# Fitting a nanobody to a bacterial PilZ domain

A protein surface made of strands and loops, with aromatic rings lying close to charged groups, poses a mixed chemical problem. A binder gains by shielding the rings from water, but pays for each polar group it buries without a partner. Here the surface belongs to a PilZ domain-containing protein from an Acidobacteriota bacterium, and the binder is a nanobody (VHH). All structures and outcomes below are computed, and real binding may differ.

Target sequence: MTAPAPKRSSRSRRRFPRYQLDIRIVVHVFRAGVNSTVWGRSTVIGQEGIGGTLTGDLEVGEVVGLEFTLPLSRQPTKLRAIVRYKNGFQYGLEFLAMDAMQREAIRRACGILPLSS

Starting nanobody: EVQLVESGGGLVRAGGSLRLSCAASLRTSSSRIRNRGWFRQDPGKEREFVAAINWRDGNPSYPDSVKGRFTISKDNARNAVYLQMNNLKPEDTAVYYCAVKAIDEEGGRKANYWGQGTQVTVSS

A model of the two together, with the target as the first chain:
Amino acid sequence: MTAPAPKRSSRSRRRFPRYQLDIRIVVHVFRAGVNSTVWGRSTVIGQEGIGGTLTGDLEVGEVVGLEFTLPLSRQPTKLRAIVRYKNGFQYGLEFLAMDAMQREAIRRACGILPLSS
Amino acid sequence: EVQLVESGGGLVRAGGSLRLSCAASLRTSSSRIRNRGWFRQDPGKEREFVAAINWRDGNPSYPDSVKGRFTISKDNARNAVYLQMNNLKPEDTAVYYCAVKAIDEEGGRKANYWGQGTQVTVSS
Repeated sequence: MTAPAPKRSSRSRRRFPRYQLDIRIVVHVFRAGVNSTVWGRSTVIGQEGIGGTLTGDLEVGEVVGLEFTLPLSRQPTKLRAIVRYKNGFQYGLEFLAMDAMQREAIRRACGILPLSS
Repeated sequence: EVQLVESGGGLVRAGGSLRLSCAASLRTSSSRIRNRGWFRQDPGKEREFVAAINWRDGNPSYPDSVKGRFTISKDNARNAVYLQMNNLKPEDTAVYYCAVKAIDEEGGRKANYWGQGTQVTVSS
């Protein structure tokens, strides 16, 4: 990815803004009783999801474990996410079932990050 | 399945240029290369995305760290992908891996394939 796109296509609607974030992400995949790990780096984050590039192949609709360490956090954020978007090596993942501490950590990080527009 | 061979790595001074090449060979006639890209890896770290080109619309993508300096291109007739790297910096030092997503049209199977890697070293 060169620069964050100013926005998605004219057909896209977002409920929450996205922010630029370049951090390591780890994706834990469980298929057919086998655990595996996919690595990547984020490009954007928002209140409801994270986007980035991954070294493995995931399918849209797949539920995965997701791990990353946010700015202003000392501990990794670990949560489930669902693959909503895939374009080549780029993926968009929507966060699932966040607790209040996880929501707050994301909100705090977004408060200090540049908007992706 | 797909085999990938990178070439073009080496030692270059900061500010210099290198051009990486990746040749793909398909093992079966039902296999098709979809997305082509480059990743790089520092020792002890995970592979980092560098560039990709979308098979459908041909649009390239890059992270901010290489934007304006690196250019990905492809040659469909030769099943090749290239990475032109200009204004190289010491932090670009890494093993560079060619990556493709390929699909077997008969089986619908999709997989990522990787080359062996080529070393790029940028000295100050």

Residues are numbered sequentially along each chain, without an antibody numbering scheme. Each step makes one swap in the best design so far. The starting nanobody has no reliable placement on the target, so its contacts are unknown.

## Across the three CDR loops

Step 1 changes lysine 101 to arginine in CDR3, where the lysine has no identifiable partner. The variant ranks lower than the start. Arginine spreads the same positive charge over a broader group, but the placement remains too uncertain to show why that matters.

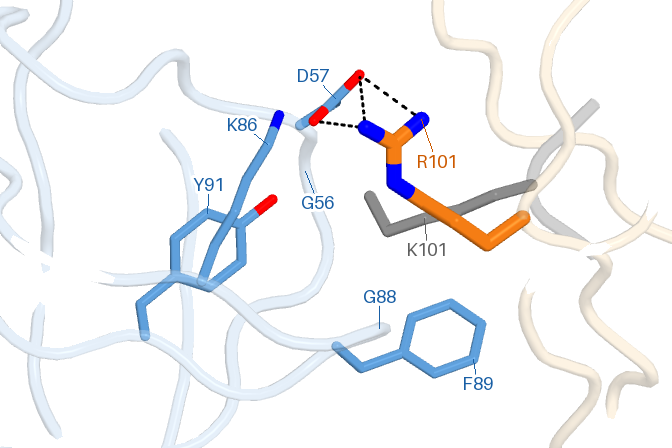
Lysine 101 to arginine near target Asp57, Phe89 and Tyr91, with the old side chain gray, the new one orange and target residues blue. Each close-up shows one of several predicted models, with close polar atoms joined by dashes; a bond that most other predictions lack is treated as absent in the text.

Step 2 swaps serine 61 to leucine in CDR2, again with no known contacts. This design comes out behind in the prediction. A greasy side chain generally needs a nonpolar surface to rest against, and no dependable arrangement emerges to supply one.

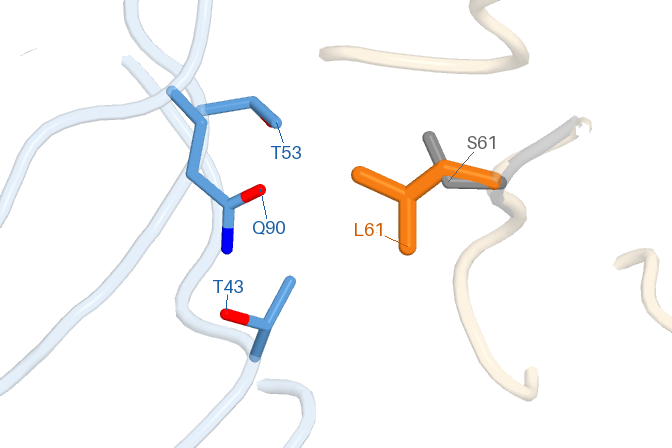
Serine 61 to leucine with target Thr43, Thr53 and Gln90, the old binder overlaid on the new pose.

Step 3 takes alanine 99 to leucine at the start of CDR3, whose surroundings on the target are undefined. The result is expected to be a weaker binder. The added bulk leaves the docking unresolved.

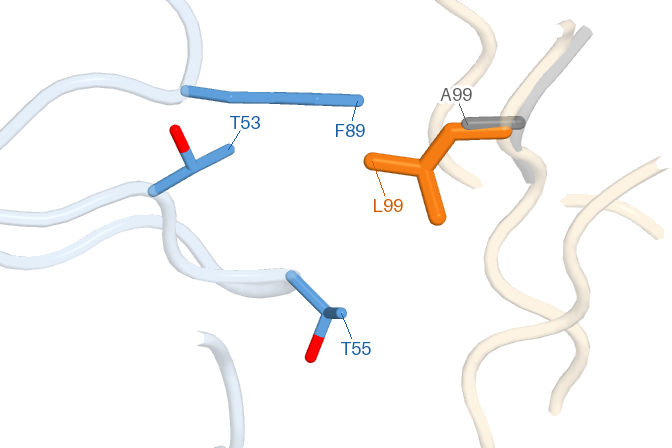
Alanine 99 to leucine with target Thr53, Thr55 and Phe89, the old binder superimposed on the new pose.

In step 4, the swap is asparagine 35 to methionine in CDR1, where the amide has no assigned partner. The design is predicted to bind worse. A flexible nonpolar chain replaces a short polar one, and there are still no trustworthy contacts to explain the effect.

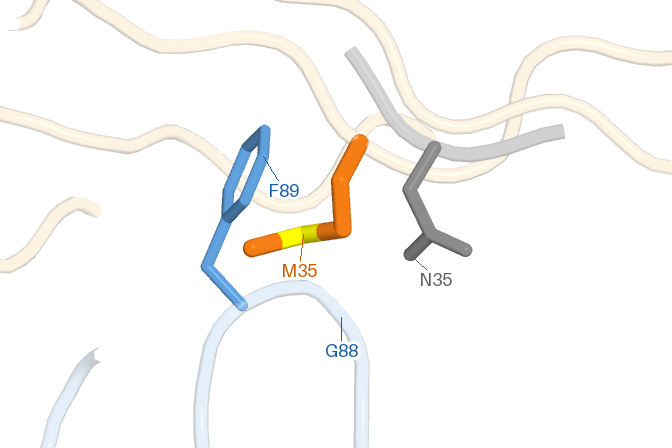
Asparagine 35 to methionine beside target Gly88 and Phe89.

Step 5 changes glycine 37 to serine, also in CDR1 and without known contacts. It ranks lower, and the binder's position stays uncertain. Even a small side chain takes up room and limits the backbone, and either could be the cost.

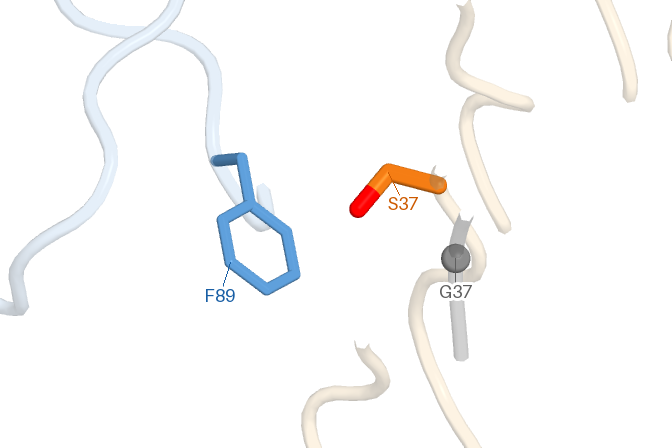
Glycine 37 to serine near target Phe89.

## Binder positions 37, 99 and 101

The start is still the best design so far, so the old residues have no established contacts. Step 6 swaps alanine 99 to glycine, which is predicted to destabilize the complex. The placement remains doubtful, though losing a methyl group could remove packing or loosen the base of CDR3.

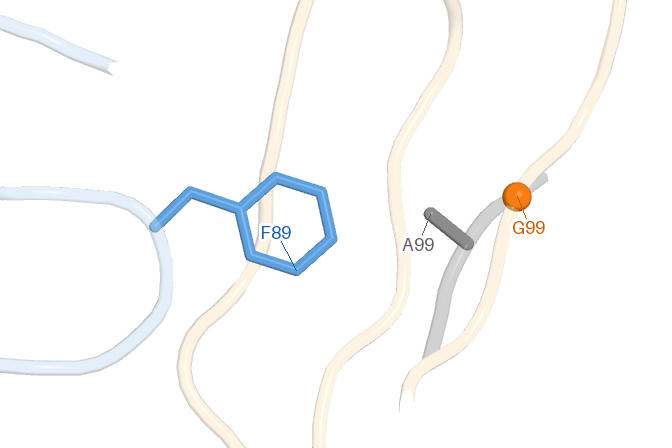
Alanine 99 to glycine near target Phe89.

Step 7 turns glycine 37 to histidine, adding a polar ring to CDR1. The prediction puts it behind the start, with no credible binding arrangement. As with serine, a shortage of room or backbone freedom is possible.

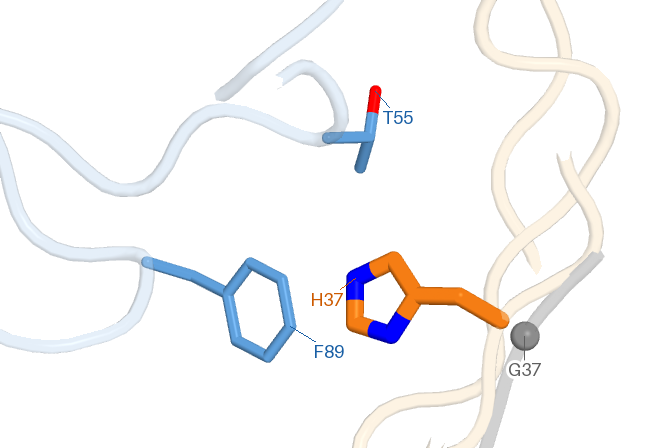
Glycine 37 to histidine with target Thr55 and Phe89, the old binder laid over the new pose.

Step 8 changes alanine 99 to tyrosine, a large aromatic residue with a hydroxyl tip. This variant is expected to be a weaker binder, and its contacts cannot be read. Since both larger and smaller residues lose here, alanine may be about the size the position accepts.

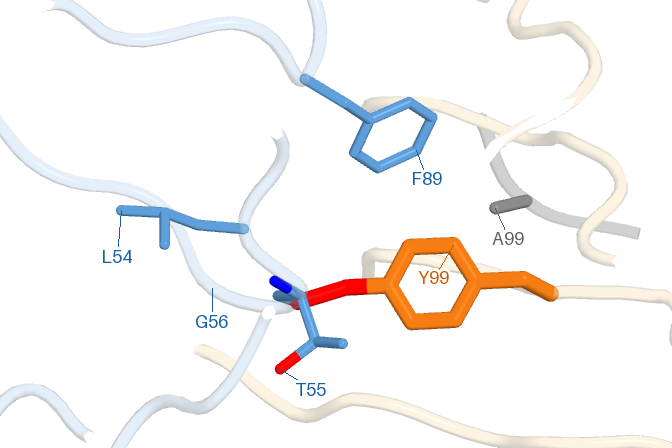
Alanine 99 to tyrosine with target Leu54, Thr55, Gly56 and Phe89.

Step 9 swaps lysine 101 to histidine, which is shorter and mostly uncharged. It ranks lower, again without a settled placement. Arginine keeps the charge and also loses, so charge alone is unlikely to explain the preference for lysine.

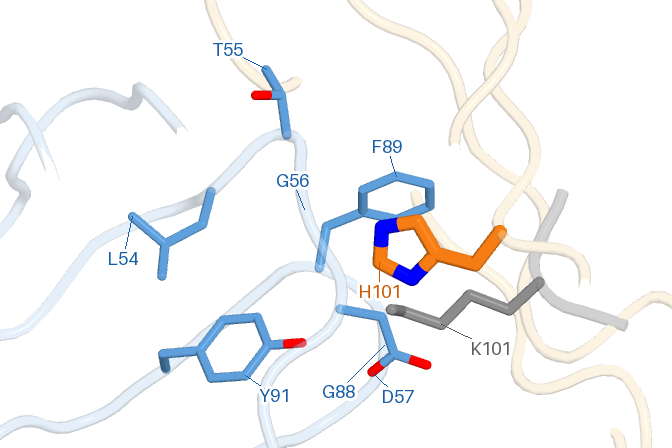
Lysine 101 to histidine among target Gly56, Asp57, Phe89 and Tyr91.

Step 10 takes glycine 37 to phenylalanine, offering a wholly nonpolar ring. The design is predicted to bind worse, and its docking is unclear. Polar and nonpolar replacements both lose, which suggests that polarity is not the deciding property.

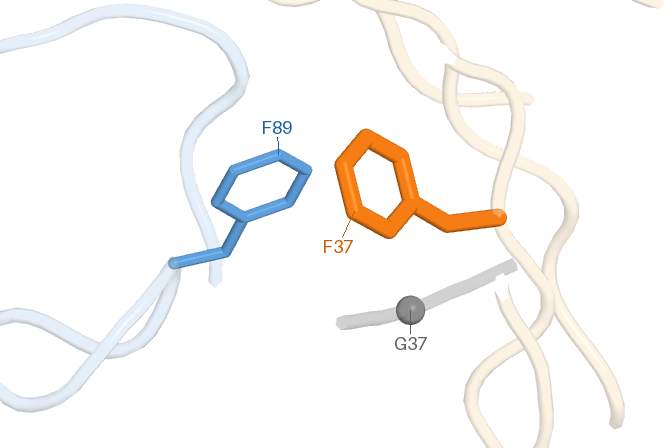
Glycine 37 to phenylalanine near target Phe89.

## The far end of CDR3 and position 35 in CDR1

Step 11 changes asparagine 112 to threonine late in CDR3, where the asparagine has no known partner. The variant comes out ahead in the prediction and becomes the best design so far. The nanobody now sits definitely enough for contacts to be read: its Thr112 hydrogen bonds to target Asp57 through both backbone and side chain. Threonine holds a hydroxyl close to the main chain, which probably lets both engage the same acidic residue and steady the loop.

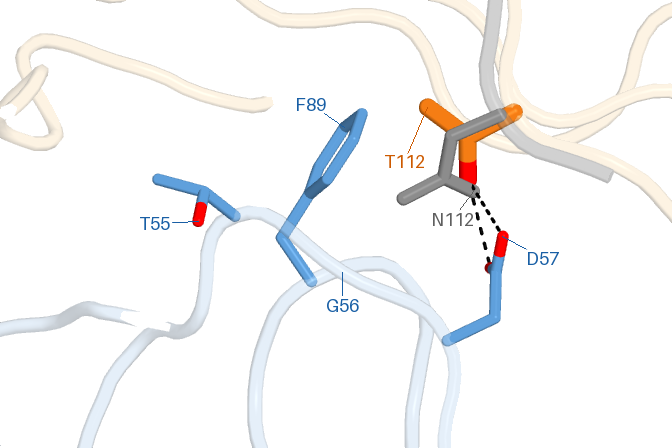
Asparagine 112 to threonine with target Thr55, Gly56, Asp57 and Phe89.

Step 12 swaps asparagine 35 to aspartate in CDR1, where the asparagine rests against target Gly88. The design is predicted to bind better, and the swap is kept alongside Thr112. Aspartate has nearly the same shape and lies against Gly88 too, so the contacts do not explain the gain. Its negative charge may act at a distance or influence the loop's shape.

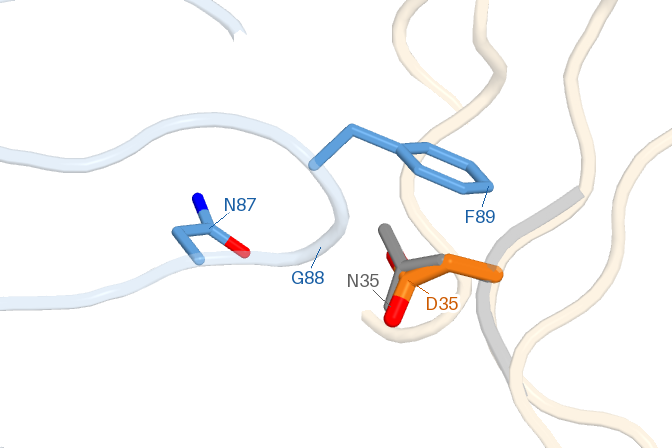
Asparagine 35 to aspartate beside target Asn87, Gly88 and Phe89.

Step 13 changes alanine 111 to lysine in CDR3, where the alanine only grazes target Asp57. This design is expected to be a much stronger binder and is carried forward with Asp35 and Thr112. The new lysine also just brushes Asp57, while binder Lys101 gains a hydrogen bond to target Tyr91. The benefit may be indirect, through a better seated CDR3 or more positive charge near the acidic target loop.

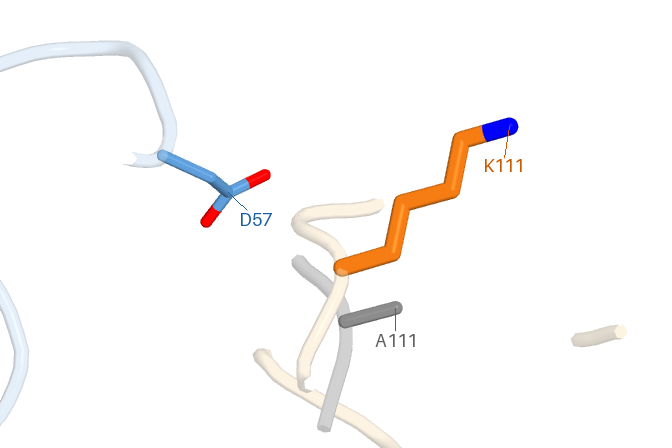
Alanine 111 to lysine near target Asp57.

## CDR1 against target Gly88 and Phe89

Step 14 swaps glycine 37 to alanine, where the glycine makes only glancing contact with target Phe89. The variant ranks lower than the best design so far. Binder Ala37 and Asp35 now press against Phe89, but binder Ala52 in CDR2 loses its hold on that ring. Binder Arg109 also moves away from the like charge of target Arg31. The added methyl seems to shift how the ring is seated, and all the replacements tried are consistent with a need for empty space at 37.

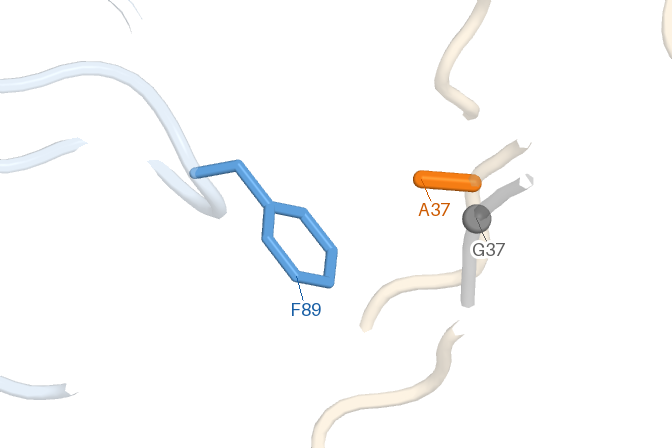
Glycine 37 to alanine next to target Phe89.

Step 15 changes aspartate 35 to asparagine, restoring the original residue where the aspartate lies against target Gly88. The reversal is predicted to destabilize the complex, so Asp35 stays. Asparagine makes the same contact, leaving the cause unclear, but the preference for aspartate holds both with and without binder Lys111.

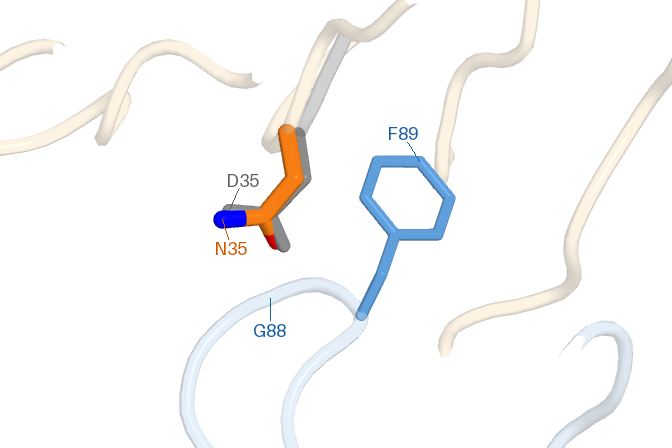
Aspartate 35 to asparagine beside target Gly88 and Phe89.

## The charged side chains of CDR3

Step 16 takes arginine 109 to tyrosine. The arginine forms a salt bridge with target Glu59 while sitting close to the positive target Arg31. This design comes out behind in the prediction. Tyrosine removes the repulsion but only skims Glu59, and binder Lys101 loses its hydrogen bond to target Tyr91. The salt bridge is probably worth more than the nearby like charge costs.

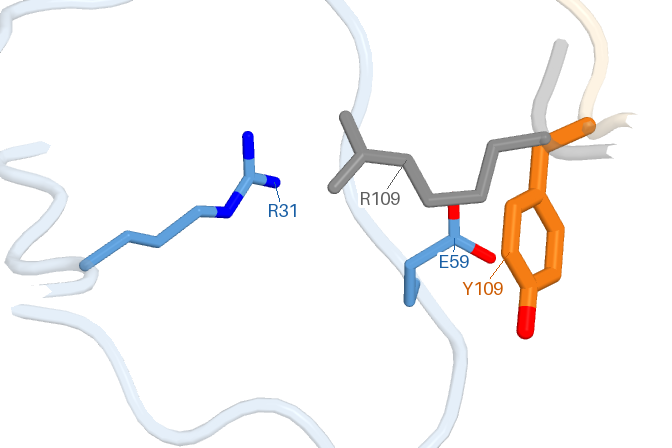
Arginine 109 to tyrosine with target Arg31 and Glu59.

Step 17 swaps lysine 110 to arginine, where the lysine lightly touches target Asp57. The two designs rank about the same, and lysine is retained. Arginine's contact with Asp57 is similarly faint, while binder Lys101 trades its hydrogen bond to target Tyr91 for one to the backbone of target Gly56. That exchange suggests Lys101 can use either partner at little cost.

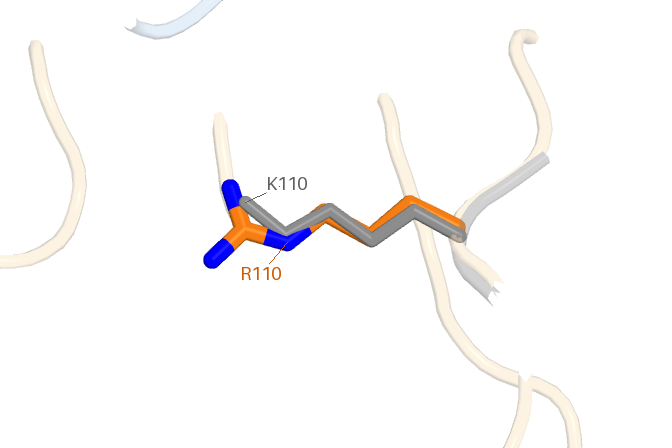
Lysine 110 to arginine, with no target residue near enough to be drawn.

Step 18 changes lysine 101 to histidine, this time in a design with readable contacts. The lysine forms a salt bridge with target Asp57, lies along Gly88 and Phe89, and hydrogen bonds to Tyr91. The variant is predicted to bind far worse. Histidine rests against target Gly56, Asp57 and Phe89 but makes neither the salt bridge nor the hydrogen bond.

Elsewhere, binder Thr112 loses its hydrogen bonds to Asp57. Binder Arg109 leaves target Arg31, but binder Lys110 approaches another like charge, target Lys86. Lysine's reach and compact charged tip probably hold this part of CDR3 in place.

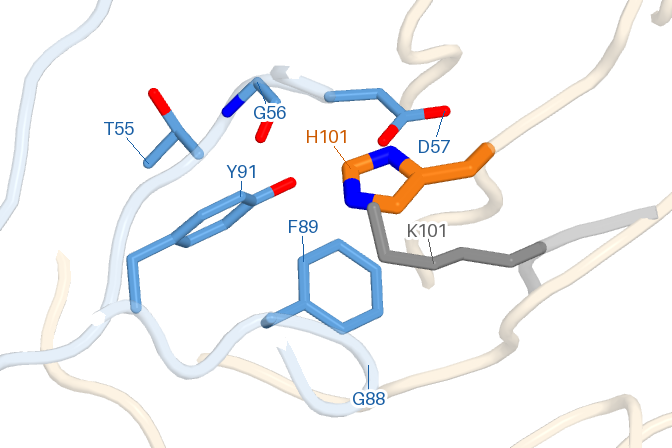
Lysine 101 to histidine among target Gly56, Asp57, Gly88, Phe89 and Tyr91.

## The whole interface

The best design overall carries asparagine 35 to aspartate, alanine 111 to lysine and asparagine 112 to threonine. It ranks far higher than the start, although its modelled interface is only moderately certain.

Final nanobody: EVQLVESGGGLVRAGGSLRLSCAASLRTSSSRIRDRGWFRQDPGKEREFVAAINWRDGNPSYPDSVKGRFTISKDNARNAVYLQMNNLKPEDTAVYYCAVKAIDEEGGRKKTYWGQGTQVTVSS

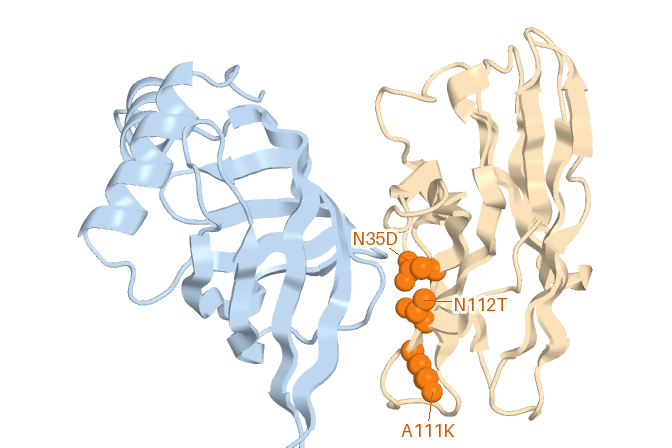
The final complex, with the target pale blue, the binder pale orange and the side chains that differ from the start as orange spheres.

The predictions favor a binder that pairs with the target's acidic loop and leaves room for Phe89. In CDR3, that means a long, slender cation at 101 for target Asp57, a threonine at 112 hydrogen bonding to the same residue, and an arginine at 109 for target Glu59. Lysine is favored at 111 despite little direct contact, while 110 accepts lysine or arginine.

Around target Phe89, the predictions favor glycine at binder position 37, alanine at 99 and aspartate at 35, against neighboring Gly88. Other modelled contacts are untested by swaps. In CDR2, binder Ala52 meets Phe89 and Asn54 hydrogen bonds to target Asn87. In the framework, Phe39 covers target Thr55 and Phe89, Phe49 meets target Thr53, and Trp114 meets target Thr55. Binder Glu46 lies against target Trp39 and forms a salt bridge with target Arg24.

The swaps to avoid, by these predictions, are any side chain at binder position 37, a neutral residue at 35, and a ring in place of the charge at 101 or 109. Arginine at 101, leucine at 61 and resizing Ala99 are also disfavored, though that evidence comes from designs with no reliable placement.